The target is a GIY-YIG domain-containing protein from Bacteroidota.

Target sequence: MSVCYIIFSPSLNKFYTGITQEPVHIRIEKHNKHQYGAHRFTAKATDWELYLLLEAQSYSHARRMELKIKKMKSAKFIRDLKENLDLQSLLIQQTI

Starting antibody Fv, with its heavy chain (HC) and light chain (LC) each numbered sequentially: VH: EVTLKESGPALVKPTQTLTLTCTFSGFSLNSIYIKVGWIRQPPGKALEWLANINVNDKKWYNPSLKNRLTISKDTSKNQVVLTMTNMDPVDTATYYCARDTILRIDVWGQGTMVTVSS VL: DIQMTQSPSSLSASVGDRVTITCLASEDIYGVLAWYQQKPGKAPKLLIYAADRLESGVPSRFSGSGSGTDYTLTISSLQPEDFATYYCQQGLGYPLTFGGGTKVEIK

Folding the sequences together gives this model.
């Protein structure tokens, strides 16, 4: 199962968007333990928590969702996306 | 084939209440992402959205008309009903029933012309 | 309310011309923008959704573009059956709102 996830760090007040085929809780644990490298953006915090999870039809679909979310460069868009299920559905449909 | 058809009076007197029924086929209100609603168009003028309703009976109204509009559904009959109170000659328009699916209006009825005149 | 300002209000063009119609939203709508074609006496027909996605059965001479607040409908080579009124519509926020329309007339 491929997913596009958004995590939030209260201490940084920042979002991070990624994709994974492993259980998302395992992925978040690896971010919080800095298992992707000390120089990575997510290594700046240990308090990452799941904000939004979007199921994808494939790894390629998850990647297209990730790229679209990152291209927006907008915390406001991410907050609107969490609160608007129709917008989530549109994003998923647009990126199939 | 997905269709929507509007029914109701062609002529209404000022101050009367308009009741329009939309009967649809080829789909059901079975997802929160599917909405059925109403848009009107005065002769020669732009489109104006009025109201939507979804499977969970969540309702959205144009706030400029909110005190005058009521939308309801009867899922057993595949119908959505619009009631508009205190009709005025400026409300003369073609009234369309339409389906909104994931933030777009993808199917329209043929429309019904409602004239408000004494 | 999200206001949609559509321009021009009318235009005349010849068969084969490239036609562009613009819509400006009063705030960012994240590409949640649809275009409709309406012929006299008929209901509107969806052409483009999500700013740039062509609805099934719509000729490829129609295309949409834009982001943020600025959106464009383009007809790459105008055909006789394309004279109609075109409307944009934002689908992000309630009330749903339409542009004022653009009447396209064939010279």
């Amino acid at each position: 199962m491929s997913v596009c996830y958004i995590i939030f760090s209260p201490s940084l007040n920042k979002f991070y968007t990624g994709i994974t085929q492993e259980p998302v809780h395992i992925r978040i644990e690896k971010h919080n333990k800095h298992q992707y490298g000390a120089h990575r953006f997510t290594a700046k915090a240990t308090d990452w928590e799941l904000y939004l999870l979007l199921e994808a039809q494939s790894y390629s679909h998850a990647r297209r969702m990730e790229l679209k979310i990152k291209k927006m460069k907008s915390a406001k868009f991410i907050r609107d996306l969490k609160e608007n299920l129709d917008l989530q559905s549109l994003l998923i449909q647009q990126t199939i | 084939e997905v269709t929507l058809k509007e029914s109701g009076p062609a002529l209404v007197k000022p101050t009367q209440t308009l009741t329009l029924t939309c009967t649809f086929s080829g789909f059901s209100l079975n997802s929160i992402y599917i909405k059925v609603g109403w848009i009107r168009q005065p002769p020669g003028k732009a489109l104006e959205w009025l109201a939507n309703i979804n499977v969970n009976d969540k309702k959205w109204y144009n706030p400029s008309l909110k005190n005058r509009l009521t939308i309801s559904k009867d899922t057993s009959k595949n119908q959505v009903v619009l009631t508009m109170t205190n009709m005025d000659p400026v409300d003369t328009a073609t009234y369309y029933c339409a389906r909104d699916t994931i933030l777009r209006i993808d199917v329209w009825g043929q429309g019904t012309m409602v004239t408000v005149s004494s | 309310d999200i206001q949609m300002t559509q321009s021009p209000s009318s235009l005349s063009a010849s068969v084969g011309d490239r036609v562009t119609i613009t819509c400006l939203a009063s705030e960012d709508i994240y590409g949640v923008l649809a275009w409709y074609q309406q012929k006299p006496g008929k209901a509107p027909k969806l052409l483009i959704y999500a700013a740039d996605r062509l609805e099934s059965g719509v000729p490829s001479r129609f295309s949409g573009s834009g982001s943020g607040t600025d959106y464009t409908l383009t007809i790459s080579s105008l055909q006789p059956e394309d004279f109609a009124t075109y409307y944009c519509q934002q689908g992000l926020g309630y009330p749903l709102t339409f542009g004022g329309g653009t009447k396209v007339e064939i010279k």

All structures and binding outcomes here are computational predictions, and none has been measured.

## Mutant 1: LC position 32

What happens when LC V32→M puts a longer hydrophobic side chain in CDR-L1?

Result: The mutation is predicted to be helpful, and this mutant becomes the template, the best design so far and the basis for the next comparison. Valine only grazes target L87 and L90, whereas methionine rests against target D86 and L87. Its extra reach probably closes a gap beside this helix.

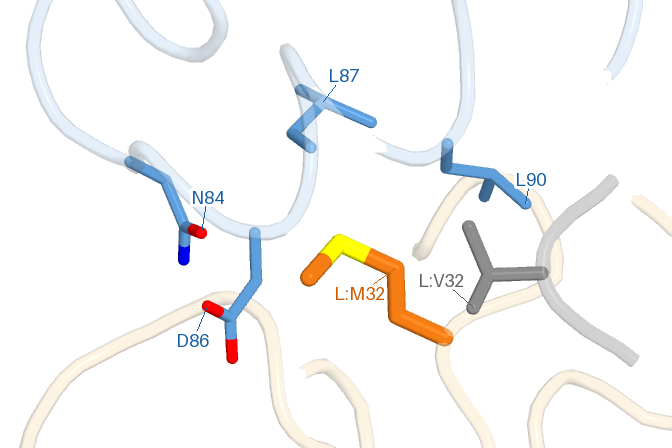
LC V32→M, with the old side chain in gray, the new one in orange, and target N84, D86, L87 and L90 in blue. These views use one predicted model apiece and draw its polar contacts as dashes; only those that persist from model to model count as bonds in the text.

## Mutant 2: HC position 102

How does a positive charge in CDR-H3, HC I102→R, fare?

Result: It is predicted to be harmless but no real gain, so the template stays. Isoleucine lies against target D86 and S89. Arginine instead hydrogen bonds to target S89 without pairing with the nearby aspartate, and HC L103 loses its backbone hydrogen bond to target D86. The gain and losses may cancel.

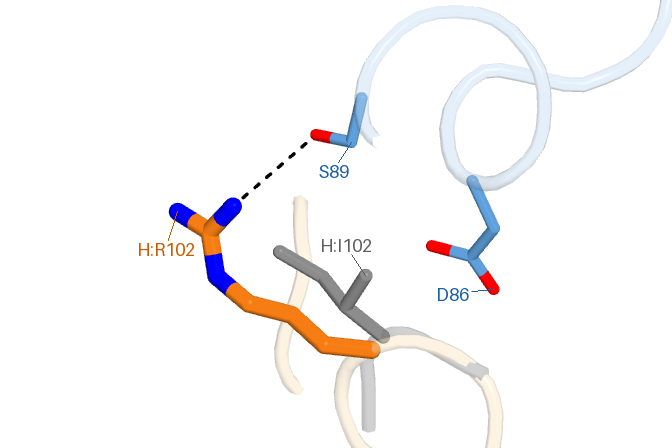
HC I102→R beside target D86 and S89.

## Mutant 3: LC position 30

What does a smaller aromatic ring, LC Y30→H, do in CDR-L1?

Result: The swap is predicted to be harmful and is not kept. Tyrosine nestles among target M72, F77, D80 and L87 and hydrogen bonds to that aspartate. Histidine retains the bond and most of the packing but loses target M72. New contacts from LC E27 and D28 to target K76 apparently cannot make up for a smaller, more polar ring.

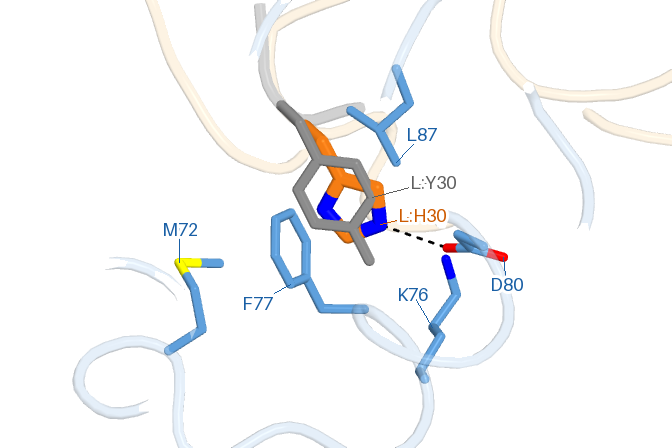
LC Y30→H among target M72, K76, F77, D80 and L87.

## Mutant 4: HC positions 33 and 102

What if CDR-H1 and CDR-H3 both take smaller, more polar residues, with HC Y33→H/I102→T?

Result: The pair is predicted to be helpful, and both mutations enter the template. HC Y33 sits against target L85, while histidine only brushes target L85 and S89. HC I102 leans on target D86 and S89, while threonine lightly touches these and target Q93. These lighter contacts do not explain the gain, and neither mutation can be credited alone.

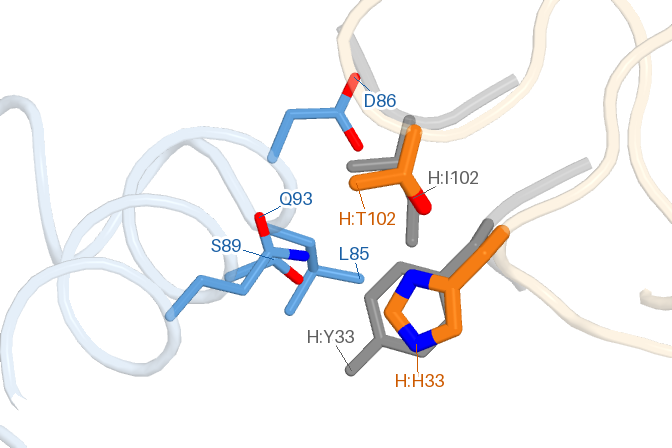
HC Y33→H/I102→T with target L85, D86, S89 and Q93.

## Mutant 5: HC position 103 and LC position 30

How does the interface respond to two new charges, HC L103→K/LC Y30→D?

Result: This combination is predicted to be very harmful and is dropped. In the template, HC L103 in CDR-H3 contacts target D86 and L90, with a backbone hydrogen bond to the former, and LC Y30 covers target M72, F77, D80 and L87. The mutant cannot be placed reliably, so its contacts are unknown. Both mutations remove hydrophobic surface, and the new aspartate may repel target D80.

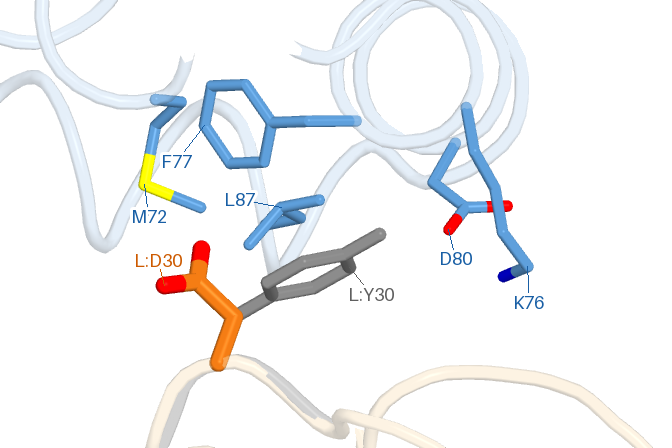
LC Y30→D laid onto the template's pose, near target M72, F77, D80 and L87.

## Mutant 6: HC position 103

What comes of a larger, uncharged side chain, HC L103→Y?

Result: Tyrosine is predicted to be harmful here, so leucine stays. The ring preserves the packing against target D86 and L90 and adds target S89, and the backbone bond to target D86 survives. Elsewhere, however, LC G91 loses its backbone hydrogen bond to target N84. The added bulk may nudge the neighbouring loop out of position.

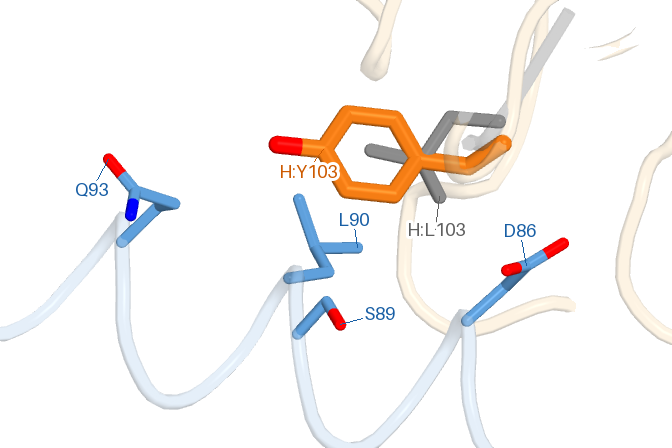
HC L103→Y next to target D86, S89, L90 and Q93.

## Mutant 7: LC position 30

What happens when a short, neutral amide replaces the ring, in LC Y30→N?

Result: The mutation is predicted to be very harmful, and the template is unchanged. Asparagine retains only the contact with target F77, giving up the packing against target M72, D80 and L87 along with the hydrogen bond. It seems too small and polar to span this largely hydrophobic patch.

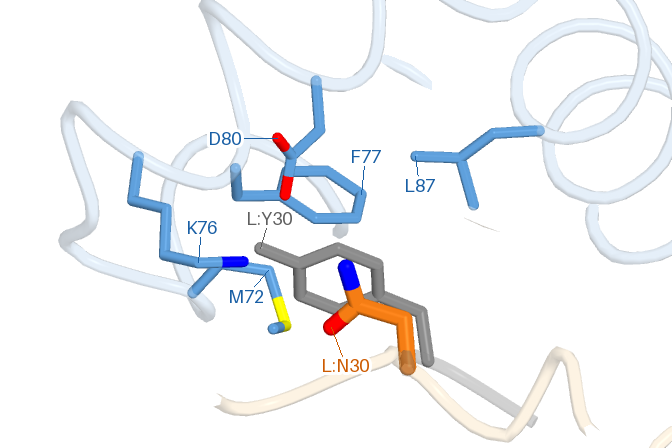
LC Y30→N with target M72, F77, D80 and L87.

## Mutant 8: LC position 30

And what of an amide one carbon longer, LC Y30→Q?

Result: Glutamine too is predicted to be very harmful and is set aside. Where tyrosine bridges target M72, F77, D80 and L87, this mutant yields no trustworthy bound arrangement to inspect. A flexible chain that can hydrogen bond is probably a poor substitute for a broad, rigid ring.

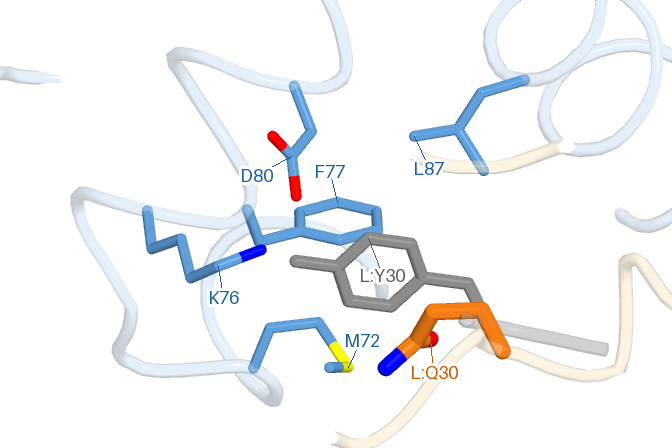
LC Y30→Q near target M72, F77, D80 and L87.

## Mutant 9: LC positions 32 and 53

What follows from LC M32→L/R53→Q, which branches a side chain in CDR-L1 and removes a charge from CDR-L2?

Result: Together the mutations are predicted to be helpful, and both are carried forward. Leucine holds methionine's contacts with target D86 and L87 and adds target L90. Glutamine gives up arginine's hydrogen bond to target Q93 and finds no lasting partner, while the salt bridge from HC K35 to target D86 also disappears. Better hydrophobic packing may outweigh these losses, although neither mutation is tested alone.

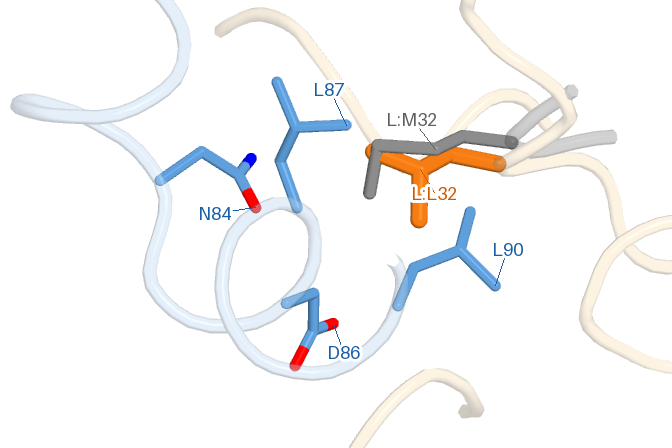
LC M32→L beside target N84, D86, L87 and L90.

## Mutant 10: LC position 30

How does a purely hydrophobic side chain, LC Y30→I, compare with tyrosine?

Result: It is predicted to be very harmful, so tyrosine remains. Isoleucine merely skims target M72, F77 and L87 and loses the hydrogen bond to target D80. The binder shifts, and LC L32 loses its packing against target D86, L87 and L90. HC H33 gains hydrogen bonds to target D86 and S89, and HC K35 regains its salt bridge, without rescuing the design. This suggests that the tyrosine also holds its neighbours in place.

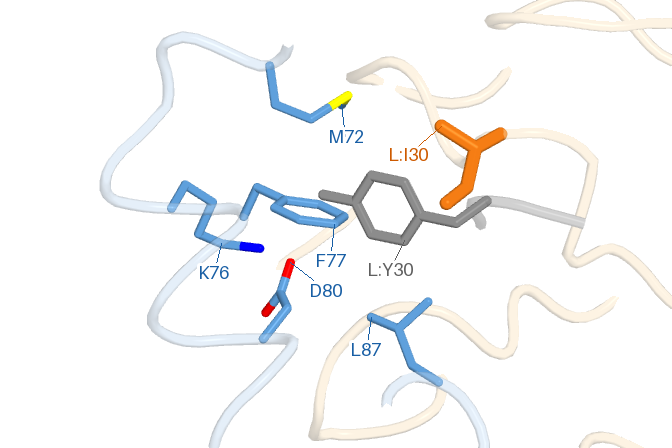
LC Y30→I among target M72, F77, D80 and L87.

## Mutant 11: HC position 103 and LC position 30

What is the effect of pairing an amide with an acid, in HC L103→N/LC Y30→D?

Result: The double mutation is predicted to be very harmful and is discarded. It replaces a leucine that rests on target D86, as well as the tyrosine that spans target M72, F77, D80 and L87, and no dependable model of the complex emerges. The single mutants at LC position 30 suggest that losing tyrosine could be enough, which leaves the asparagine's share unknown.

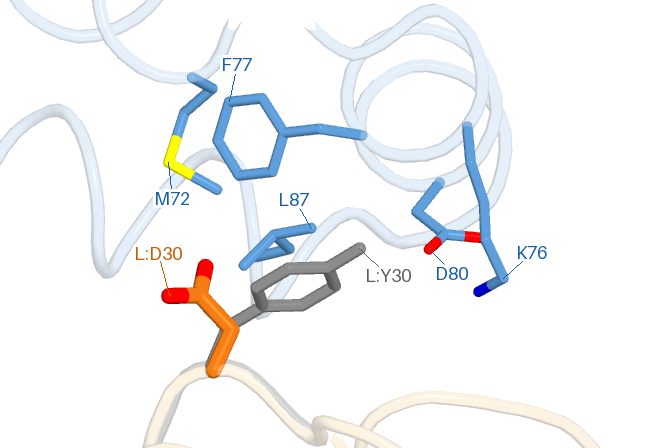
LC Y30→D superimposed on the template's pose, with target M72, F77, D80 and L87.

## Mutant 12: LC position 31

What if the glycine in CDR-L1 gains a side chain, with LC G31→L?

Result: This is predicted to be harmful, and glycine is retained. Glycine makes glancing contact with target L90, and leucine does no more than graze target L90 and Q94. Meanwhile LC L32 loses its packing against target L90. The larger residue may crowd or reshape the loop, trading a close contact for loose ones.

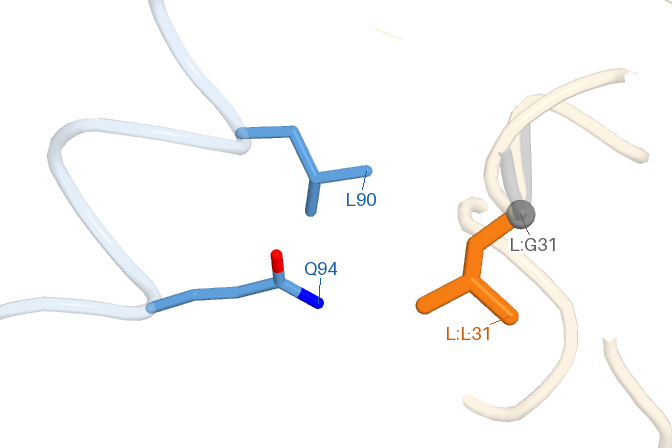
LC G31→L next to target L90 and Q94.

## Mutant 13: LC position 27

What does shortening an acidic side chain in CDR-L1, LC E27→D, do?

Result: The change is predicted to be harmless, with about the same outcome as the template, which keeps its glutamate. Both acids form a salt bridge with target K76. That lysine is long and flexible, so it can probably meet either one.

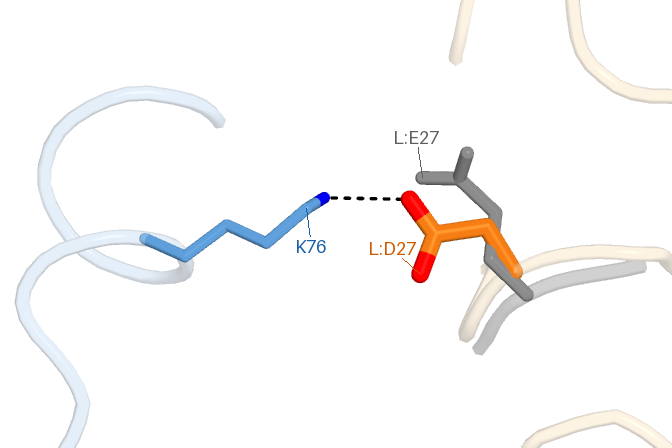
LC E27→D beside target K76.

## Mutant 14: LC positions 32 and 92

How do rings fare in place of leucines in CDR-L1 and CDR-L3, with LC L32→W/L92→H?

Result: The pair is predicted to be very harmful, so both leucines stay. In the template, LC L32 fits against target D86, L87 and L90, while LC L92 lies on target D80 and bonds through its backbone to target N84. The mutant's position on the target is too uncertain to read contacts from. Tryptophan may be too bulky or histidine too polar, but their effects cannot be separated.

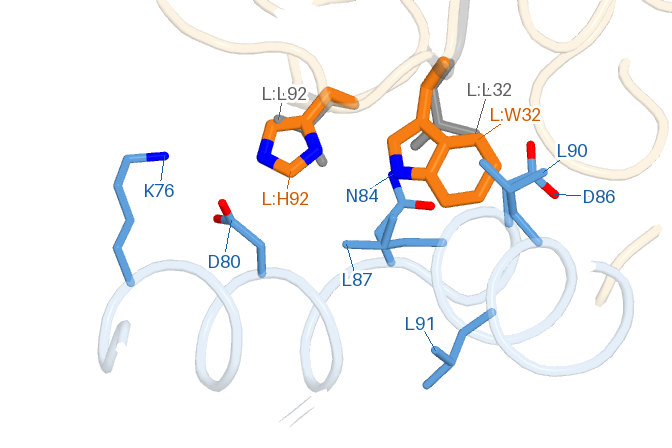
LC L32→W/L92→H laid onto the template's pose, with target D80, N84, D86, L87 and L90.

## Mutant 15: LC position 91

What happens when LC G91→R adds a long, positive side chain to CDR-L3?

Result: Arginine is predicted to be helpful and joins the template. It keeps glycine's backbone hydrogen bond to target N84 and adds a salt bridge with target D86. The negative HC D100 also no longer lies close to that aspartate. The gain plausibly reflects both a new attraction and relief from repulsion.

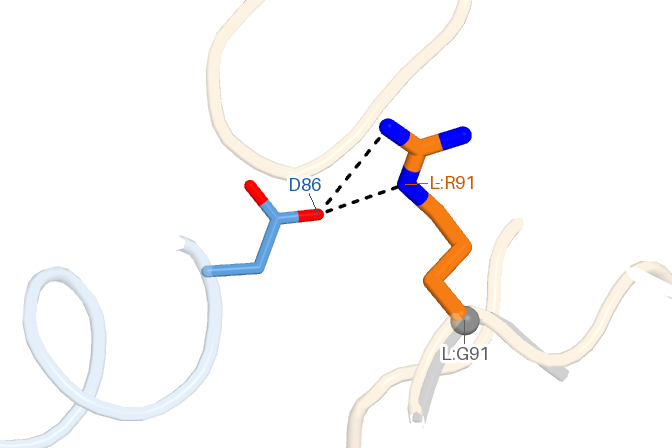
LC G91→R with target D86.

## What the predictions favor

Mutant 15 is the best design overall, with a confidently modelled interface and far better predicted binding than the start. It carries HC Y33→H/I102→T and LC V32→L/R53→Q/G91→R.

Its sequence: VH: EVTLKESGPALVKPTQTLTLTCTFSGFSLNSIHIKVGWIRQPPGKALEWLANINVNDKKWYNPSLKNRLTISKDTSKNQVVLTMTNMDPVDTATYYCARDTTLRIDVWGQGTMVTVSS VL: DIQMTQSPSSLSASVGDRVTITCLASEDIYGLLAWYQQKPGKAPKLLIYAADQLESGVPSRFSGSGSGTDYTLTISSLQPEDFATYYCQQRLGYPLTFGGGTKVEIK

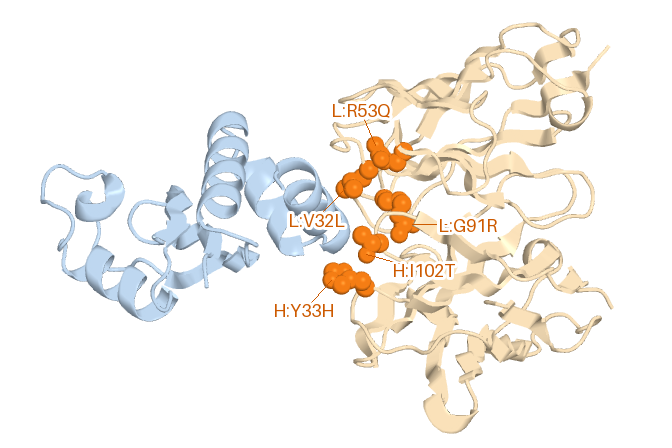
The whole final complex, with the target in pale blue, the binder in pale orange, and side chains that differ from the start as orange spheres.

Above all, the predictions favor tyrosine at LC position 30, where one ring covers target M72, F77 and L87 and hydrogen bonds to target D80. Every replacement tried fares worse, with the aromatic histidine costing least. Along the target helix bearing D86, L87 and L90, they favor medium-sized hydrophobic side chains, supplied by LC L32 and HC L103, while HC I32 covers target L85.

Charge appears to suit positions where it reaches a partner: arginine at LC position 91 for target D86, and either acid at LC position 27 for target K76. The backbones of LC R91 and L92 bond to target N84, and that leucine also rests on target D80.

The predictions disfavor losing the LC Y30 ring and adding bulk with LC G31→L or HC L103→Y. Rings at LC positions 32 and 92, and lysine or asparagine at HC position 103, also call for caution, although that evidence comes only from double mutants.